Side-chain swaps in a minibinder against a Jeotgalibacillus amino acid transporter

Target sequence, possibly a single domain of the protein: MNMDFKQCHEIRKLMTDFPAYWFMAGGWAIDLAIGRKTRDHHDIEIGVLRGNQQAVFSFFTDWSFRKVVRGEFHSWQGEQLALPVHELHGGYQGLNLEVLLNEHDQKDWIFRRDQLIRRPLEKSILHFGGIPCLAPEIVLLYKASKPRAKDEEDFENILPFLQTDQASWLNDALKIHKPDHHWINELKCFT

Starting minibinder, 64 residues: SIAEALEQAIELLAELKKRGGDDVAPRFSEKLFRAISNISPSDLEQALEFLIVDVEDELFGSKQ

Computed backbone of the complex, before any changes:
């Protein structure tokens, strides 16, 4: 067992009986795709599809969940959540879990910030080390908006590991979402 | 409330402009105008909530 990913495997065990798609997101998803821990990660972020939000409420019966509305925490009692609400925080005995509601239709994952940007679900949720993960090109699309130093590092670290179709998808998505983005020129070498 | 959402939207737009978001600030100002124009109170509050998230995404963008 790779001790670099101990926390990720703890989440996998927690989610073993979850009755719908779920996936690691954020910087942990990038490191899992690389196959090693490249830096410290302070948060555990998972995603679920918006249509499966009731599975979250039903599965985590002993947890305290909050939704984020206009940057503030509010109690979530299982009411149906619609955009722009997309961020949930669960707590149980000192454990904290961010759950991000991802937009989709029957076939595609859909970018919350621009519905023209989409990717087939079968390419959007990948498995690394037995752990379901948001595809690294999707994680990078989120990180591209006002990238912090660690987001730039994540991009540079994962870039040699992207398959051609992943790099091409991200390049096309950035041309729609952030057409002047500095990652576009770097992606050309890998498309 | 509508008043709170409107105040937050205005503050975020001012911050966006201050940080050099002049390329995108007119688009969000147009969204604000559409949100306050010709719309029911319940629809207005929802439109302002979408606007707030859109501007937050632009300002603080790397979070999913």
């Amino acid at each position: 067992m790779n001790m670099d990913f101990k926390q990720c495997h703890e989440i996998r065990k927690l989610m073993t009986d979850f009755p719908a798609y779920w996936f690691m997101a954020g910087g942990w998803a990038i490191d899992l795709a690389i196959g090693r821990k490249t830096r410290d990660h302070h948060d555990i972020e998972i995603g679920v599809l918006r249509g499966n939000q009731q599975a979250v409420f039903s599965f985590f019966t002993d947890w305290s969940f909050r939704k984020v509305v206009r940057g503030e925490f509010h109690s979530w009692q299982g009411e149906q959540l619609a955009l722009p609400v997309h961020e949930l925080h669960g707590g149980y005995q000192g454990l904290n879990l961010e759950v991000l509601l991802n937009e989709h239709d029957q076939k595609d994952w859909i970018f919350r910030r621009d519905q023209l940007i989409r990717r087939p679900l079968e390419k959007s949720i990948l498995h690394f080390g037995g752990i379901p993960c948001l595809a690294p090109e999707i994680v990078l699309l989120y990180k591209a908006s006002k990238p912090r130093a660690k987001d730039e590092e994540d991009f540079e670290n994962i870039l040699p590991f992207l398959q051609t179709d992943q790099a091409s998808w991200l390049n096309d998505a950035l041309k729609i979402h952030k057409p002047d983005h500095h990652w576009i020129n770097e992606l050309k070498c890998f498309t | 409330s509508i008043a709170e959402a409107l105040e937050q939207a205005i503050e975020l737009l001012a911050e966006l402009k201050k940080r050099g978001g002049d390329d995108v600030a007119p688009r969000f100002s147009e969204k604000l105008f559409r949100a306050i124009s010709n719309i029911s109170p319940s629809d207005l509050e929802q439109a302002l909530e979408f606007l707030i998230v859109d501007v937050e995404d632009e300002l603080f963008g790397s979070k999913q």

The site on this Jeotgalibacillus amino acid transporter is mostly loops. It includes Arg70 and Gly71, the nonpolar pair Leu83 and Pro84, the stretch from Phe111 to Gln115, and Lys146 and Lys178. All the structures and binding effects here come from computation, not measurement. Each mutant is built on and compared with the parent sequence, meaning the best design up to that point.

The first mutant is L59E, in binder helix 3. The starting design has no reliable placement on the target, so Leu59 has no assignable partners. Predicted affinity is lower. The mutant cannot be placed either, so contacts do not explain the cost of trading a nonpolar side chain for an acid.

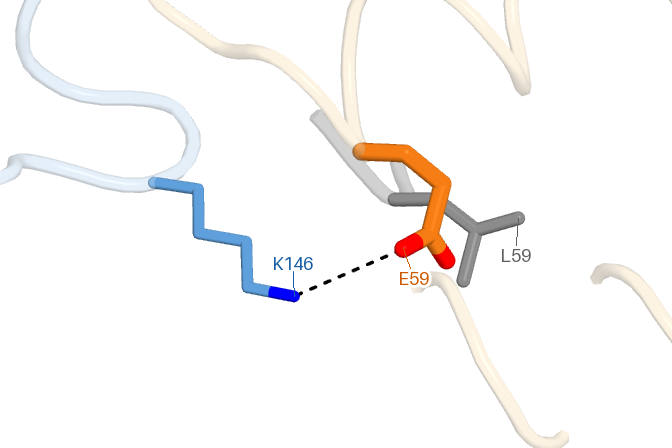
L59E with target Lys146, showing the old side chain in gray, the new one in orange and the target residue in blue. Throughout, dashed lines are the polar contacts of just the one model drawn; the description keeps to bonds found in a majority of the models.

S62G removes a side chain from the binder's tail, the loop after helix 3, where contacts are likewise unknown. Predicted affinity is essentially unchanged, and the binding position remains uncertain.

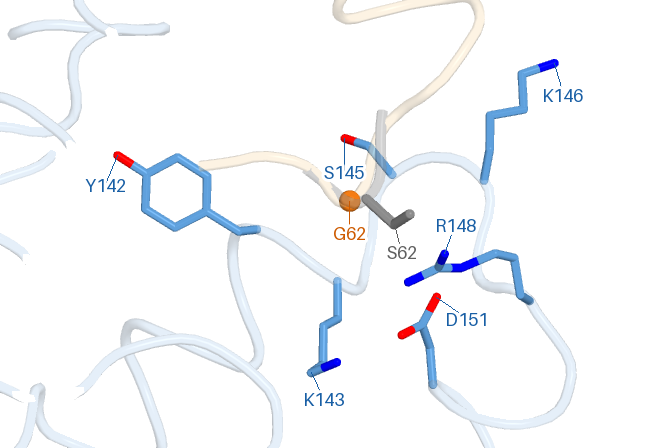
S62G with target Tyr142, Ser145, Lys146 and Arg148.

F50A+E58D+K63N trims a ring and shortens an acid in helix 3, and removes a positive charge from the tail. None of the old residues has known partners. The mutant is predicted to bind about as well as the parent sequence. It still has no dependable placement, and the swaps are not kept.

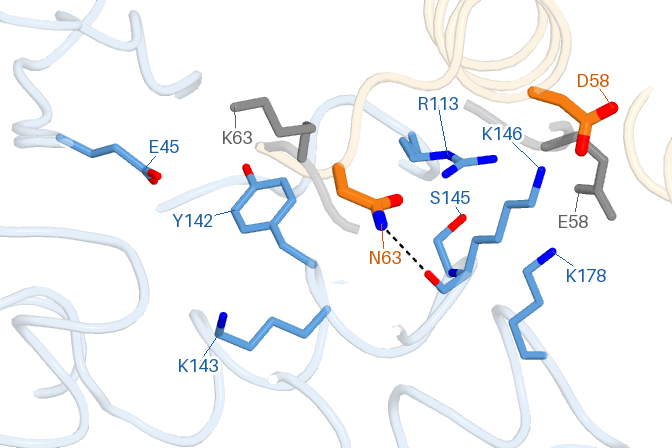
K63N and E58D with target Glu45, Arg113, Lys146 and Lys178.

V53E puts an acid in place of a helix 3 valine whose contacts are unresolved. The result is a predicted loss, with no trustworthy complex to show why.

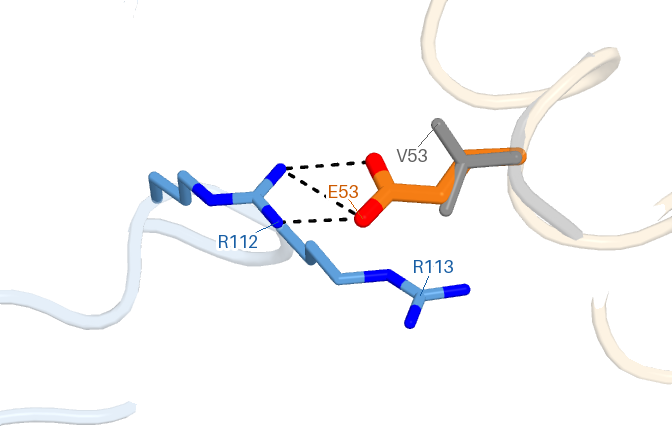
V53E with target Arg112 and Arg113, the parent binder overlaid on the mutant.

E56D+E58G shortens one helix 3 glutamate and strips another to glycine, again without known partners. This is expected to be a weaker binder. Glycine may destabilize the helix, though that is general chemistry, since the docking stays unsettled.

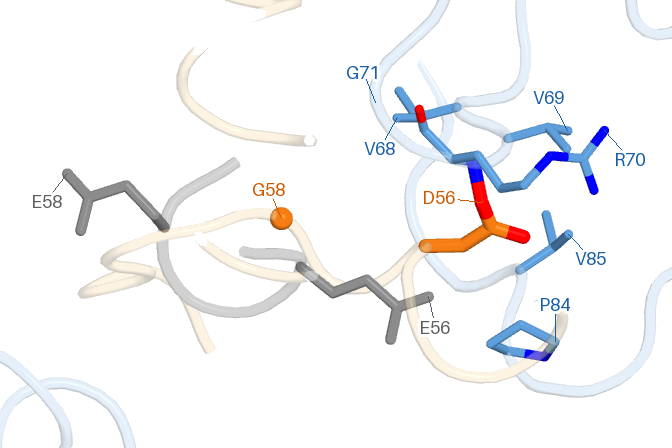
E56D+E58G with target Arg70, Gly71 and Pro84, the parent binder overlaid on the mutant.

F50I+V53M reshapes two nonpolar helix 3 residues whose contacts are undefined. Predicted affinity decreases. The model is too uncertain to supply a reason, and the starting design remains the parent sequence.

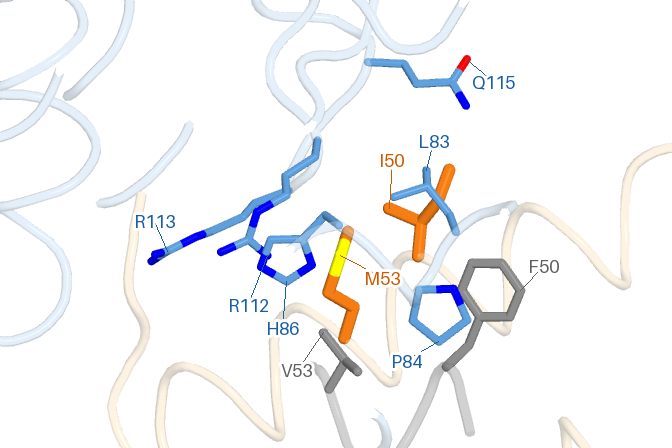
F50I+V53M with target Leu83, Pro84, Arg112 and Gln115.

E56V+F60Y replaces an acid with valine and adds a hydroxyl to a ring, at two helix 3 positions with no established contacts. The mutant is predicted to bind more tightly and becomes the parent sequence. It has a credible placement, with Val56 against target Pro84 and Tyr60 against target Arg70 and Gly71. Valine plausibly suits the nonpolar proline ring better than glutamate does, but neither swap can be credited alone.

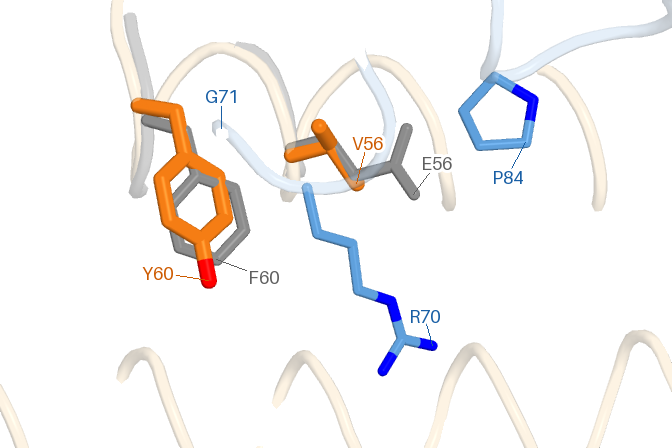
E56V+F60Y with target Arg70, Gly71 and Pro84, the earlier binder overlaid on the mutant.

E11K+V53A+D54A spans helices 1 and 3. In the parent sequence, Glu11 forms a salt bridge with target Arg70, Val53 touches target Leu83, Pro84 and Arg112, and Asp54 holds target Arg113 by charge, packing and a backbone hydrogen bond. Predicted affinity is lower. The binder shifts: Lys11 only grazes target Glu72, Ala53 keeps just Pro84, and Ala54 has no lasting partner. Binder Gln8 and Glu45 pick up Arg70 instead. Removing acids that face arginines is a likely cost, though the reduced packing could matter too.

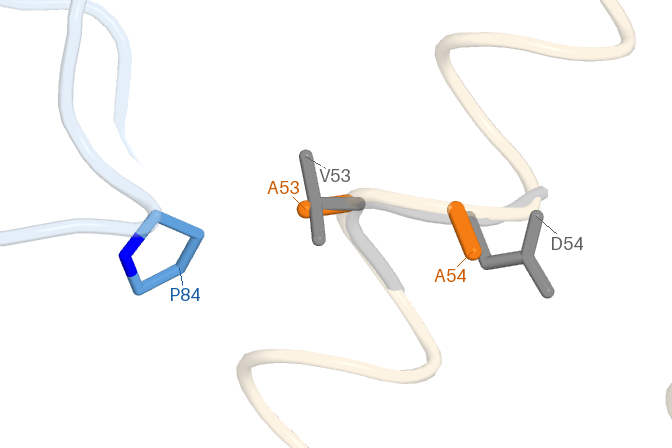
V53A and D54A with target Pro84, the parent binder overlaid on the mutant.

E49M+F50H+V53S lies within helix 3. Glu49 has no consistent contact, Phe50 rests on target Leu83, Ile110, Arg112 and Gln115, and Val53 meets Leu83, Pro84 and Arg112. This is a predicted gain, and all three swaps carry forward. Met49 now reaches Leu83, while Ser53 stays against Pro84 and Arg112. His50 sits among target Leu83, Glu103, Arg112 and Gln115 and hydrogen bonds to the backbone of Phe111 and Arg112. Elsewhere, contacts rearrange, with binder Asp57 gaining a salt bridge to target Arg113 and binder Lys63 losing one to target Glu87. Histidine may satisfy the loop's polar backbone while methionine covers the leucine, but their contributions are not separated.

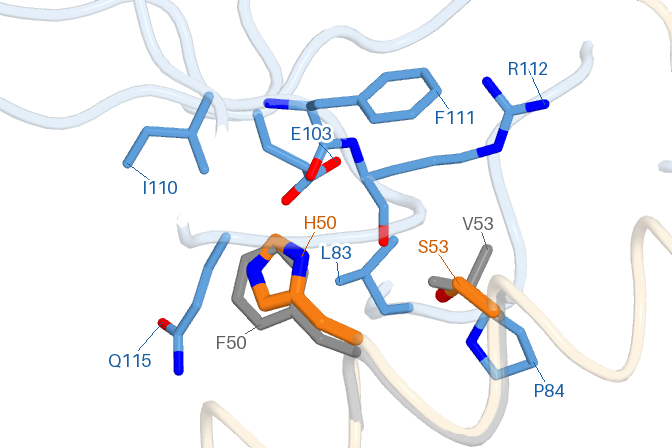
F50H and V53S with target Leu83, Pro84, Glu103, Phe111 and Arg112.

A47L enlarges a helix 3 alanine that just brushes target Gln115. The mutant is predicted to bind more weakly. Leu47 does lie against Gln115, so no lost contact explains this. Perhaps a polar glutamine offers little reward for added nonpolar bulk.

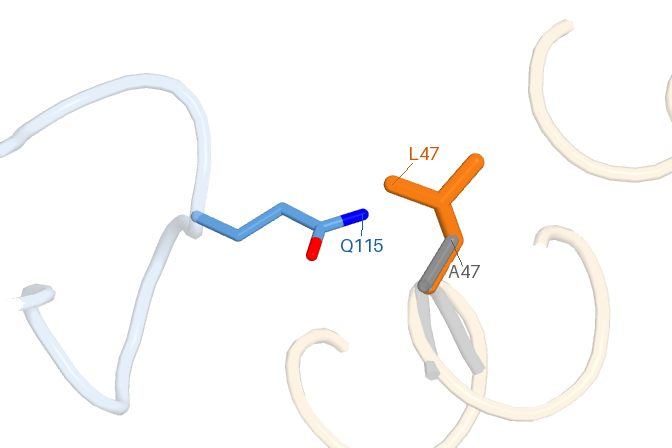
A47L with target Gln115.

Y60R+Q64M alters helix 3 and the last residue of the tail. Tyr60 lies on target Arg70 and Gly71, while Gln64 touches target Tyr142 and makes hydrogen bonds involving backbone with Gly26, His86 and Arg112. Predicted affinity decreases sharply. Arg60 keeps only Gly71, and binder Gln8, Glu11 and Leu12 all lose Arg70. Met64 adds contact with target Leu100 but gives up the Gly26 bond. Repulsion between Arg60 and Arg70 is a reasonable suspect, although the tail swap may share the blame.

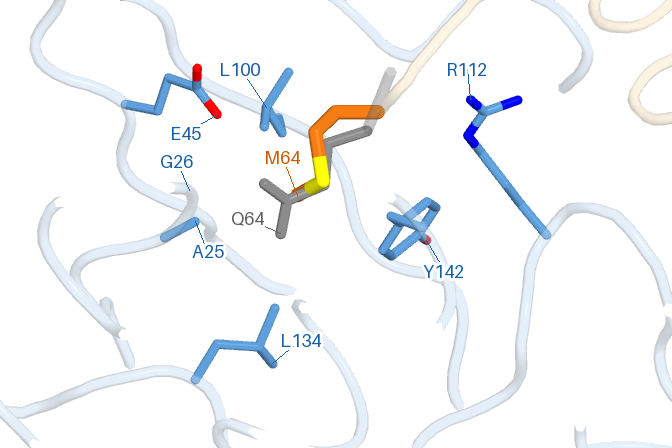
Q64M with target Gly26, Leu100, Arg112 and Tyr142.

S53Y puts a large ring where the helix 3 serine touches target Pro84 and Arg112. The predicted loss is large, and the binder no longer has a reliable placement. The helix probably sits too close to the target here to accommodate tyrosine.

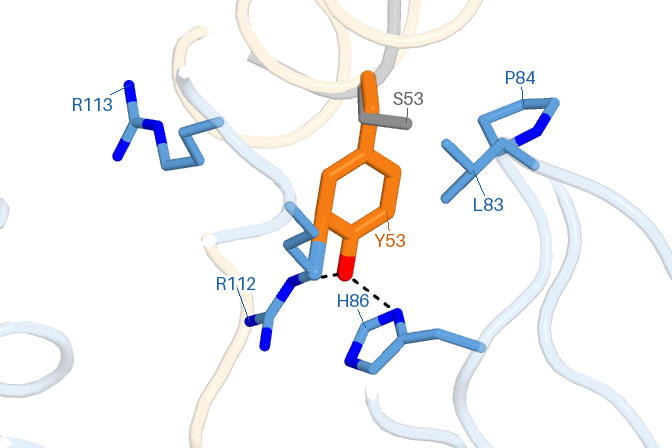
S53Y with target Leu83, Pro84, His86 and Arg112.

D57N neutralizes a helix 3 aspartate that forms salt bridges with target Arg112 and Arg113. This mutant is expected to be a weaker binder. Asn57 still touches Arg113 and hydrogen bonds to it, but the salt bridges disappear, as do helix 1's contacts with target Arg70. Because the two side chains are nearly the same size, charge is probably what matters.

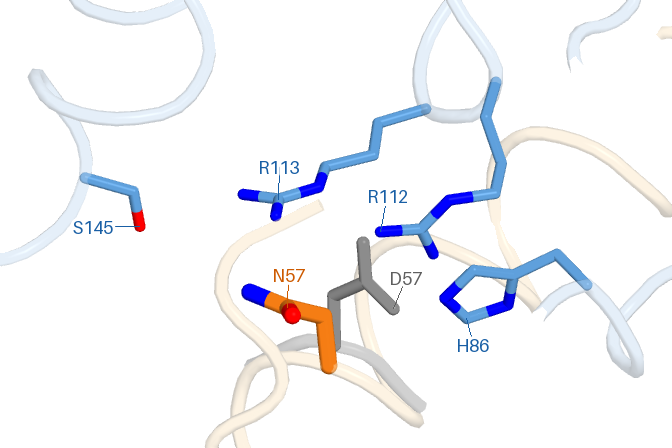
D57N with target His86, Arg112, Arg113 and Ser145.

Y60L trades the helix 3 ring on target Arg70 and Gly71 for a branched nonpolar side chain. Predicted affinity is much lower. Leu60 still meets Arg70 but misses Gly71, and binder Gln8, Glu11 and Leu12 lose their hold on Arg70. A flat tyrosine ring may position that arginine for helix 1 in a way leucine cannot.

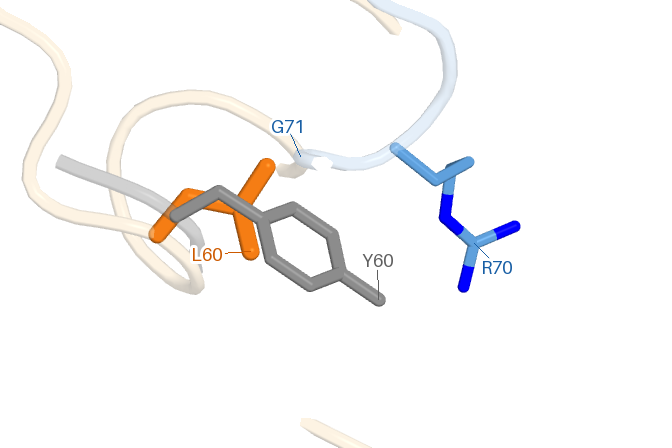
Y60L with target Arg70 and Gly71.

L12W+D43N+V56F changes binder Leu12, which touches target Arg70 from helix 1, plus binder Asp43 and Val56 in helix 3, which respectively skim target Gln115 and rest on Pro84. The outcome is a predicted loss. Trp12 and Asn43 keep the same partners, and Phe56 touches both Pro84 and Arg70. However, binder Gln8 and Glu11 lose their bonds to Arg70, and Ser53 leaves Pro84. The bigger rings may crowd out those interactions.

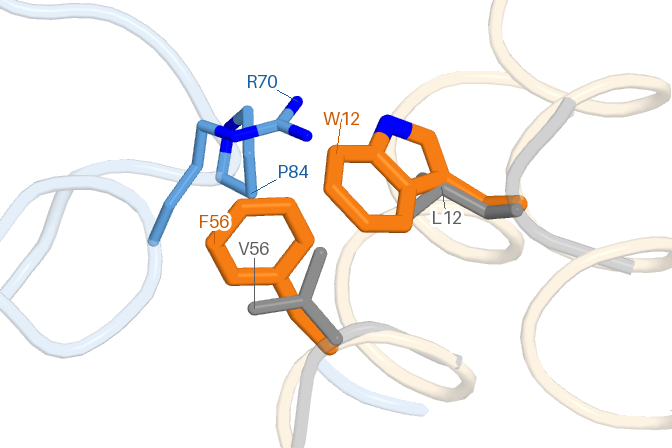
L12W and V56F with target Arg70 and Pro84.

E58D shortens the helix 3 glutamate that pairs with target Arg113, Lys146 and Lys178. Predicted affinity decreases. Of those partners Asp58 retains only Lys146, by a salt bridge and a backbone hydrogen bond, suggesting that reach matters as well as charge. The earlier mutant containing this swap showed little change, but it carried other swaps and had no defined interface.

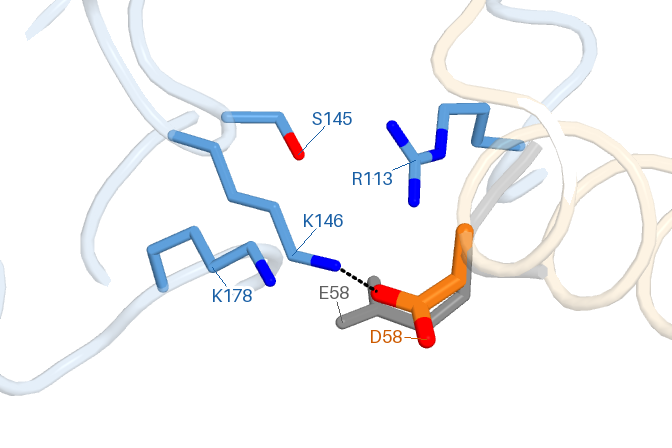
E58D with target Arg113, Ser145, Lys146 and Lys178.

D54K+E58Y+K63R changes two helix 3 acids and a tail lysine. Asp54 pairs with target Arg113, Glu58 with Arg113, Lys146 and Lys178, and Lys63 has no persistent partner. The mutant is predicted to bind far more weakly and cannot be placed with confidence. Losing both acids while adding a lysine beside this positive patch probably turns attraction into repulsion, though no swap is isolated.

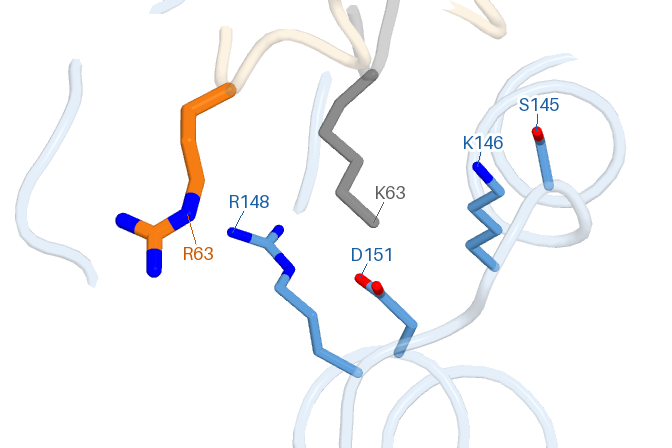
K63R with target Ser145, Lys146, Arg148 and Asp151, the mutant overlaid on the parent binder.

K31R changes a helix 2 lysine that hydrogen bonds to the backbone of target Arg113 and forms a salt bridge with target Asp114. Predicted affinity is much higher, and the swap is kept. Arg31 preserves both interactions and also presses against Asp114. Its broad, flat guanidinium group may fit the acid and neighboring backbone better, although this modest contact change only partly explains so large an effect.

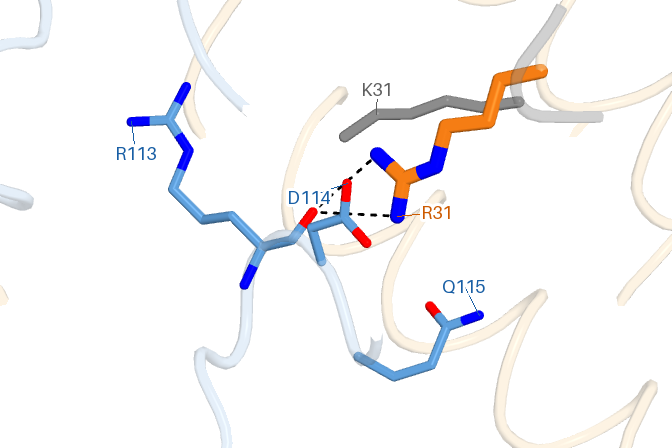
K31R with target Arg113, Asp114 and Gln115.

That mutant is the best design overall. It carries K31R+E49M+F50H+V53S+E56V+F60Y, has a confidently modelled interface, and is predicted to bind far more tightly than the starting design.

Final sequence: SIAEALEQAIELLAELKKRGGDDVAPRFSERLFRAISNISPSDLEQALMHLISDVVDELYGSKQ

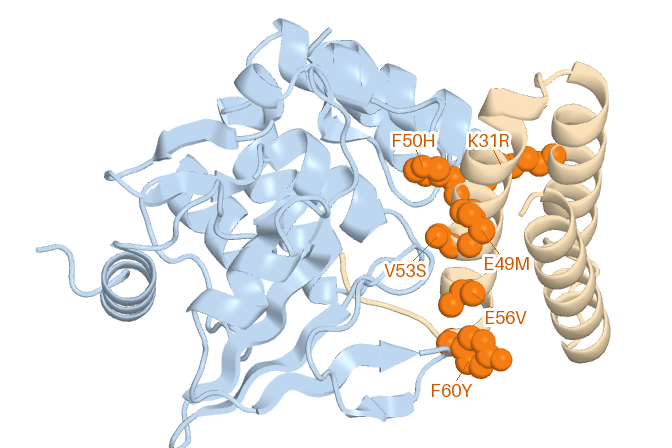
The whole final complex, with the target pale blue, the binder pale orange and side chains that differ from the start as orange spheres.

For this target, the predictions favor an interface carried mainly by helix 3. Its acids Asp54, Asp57 and Glu58 face the target's positive patch of Arg112, Arg113 and Lys146, with single swaps supporting a negative charge at 57 and glutamate's length at 58. From helix 2, arginine is strongly preferred to lysine at 31, opposite target Asp114. Tyrosine is favored at 60, where it joins binder Glu11 and Leu12 around target Arg70.

Over target Leu83 and Pro84, the predictions favor nonpolar Met49 and Val56, a small residue at 53, and His50 bonding to the nearby loop backbone, although these arrived in groups. In the final model, binder Ile52 also touches Pro84, and the tail reaches target His86, Glu87, Glu98 and Tyr142, but the value of those contacts is not established.

The predictions argue against removing or reversing the acids that face the target's arginines, putting a large ring at 53, or giving up the ring at 60. Extra bulk at 47, or at 12 and 56 together, also appears in mutants with lower predicted affinity, even though it adds contact.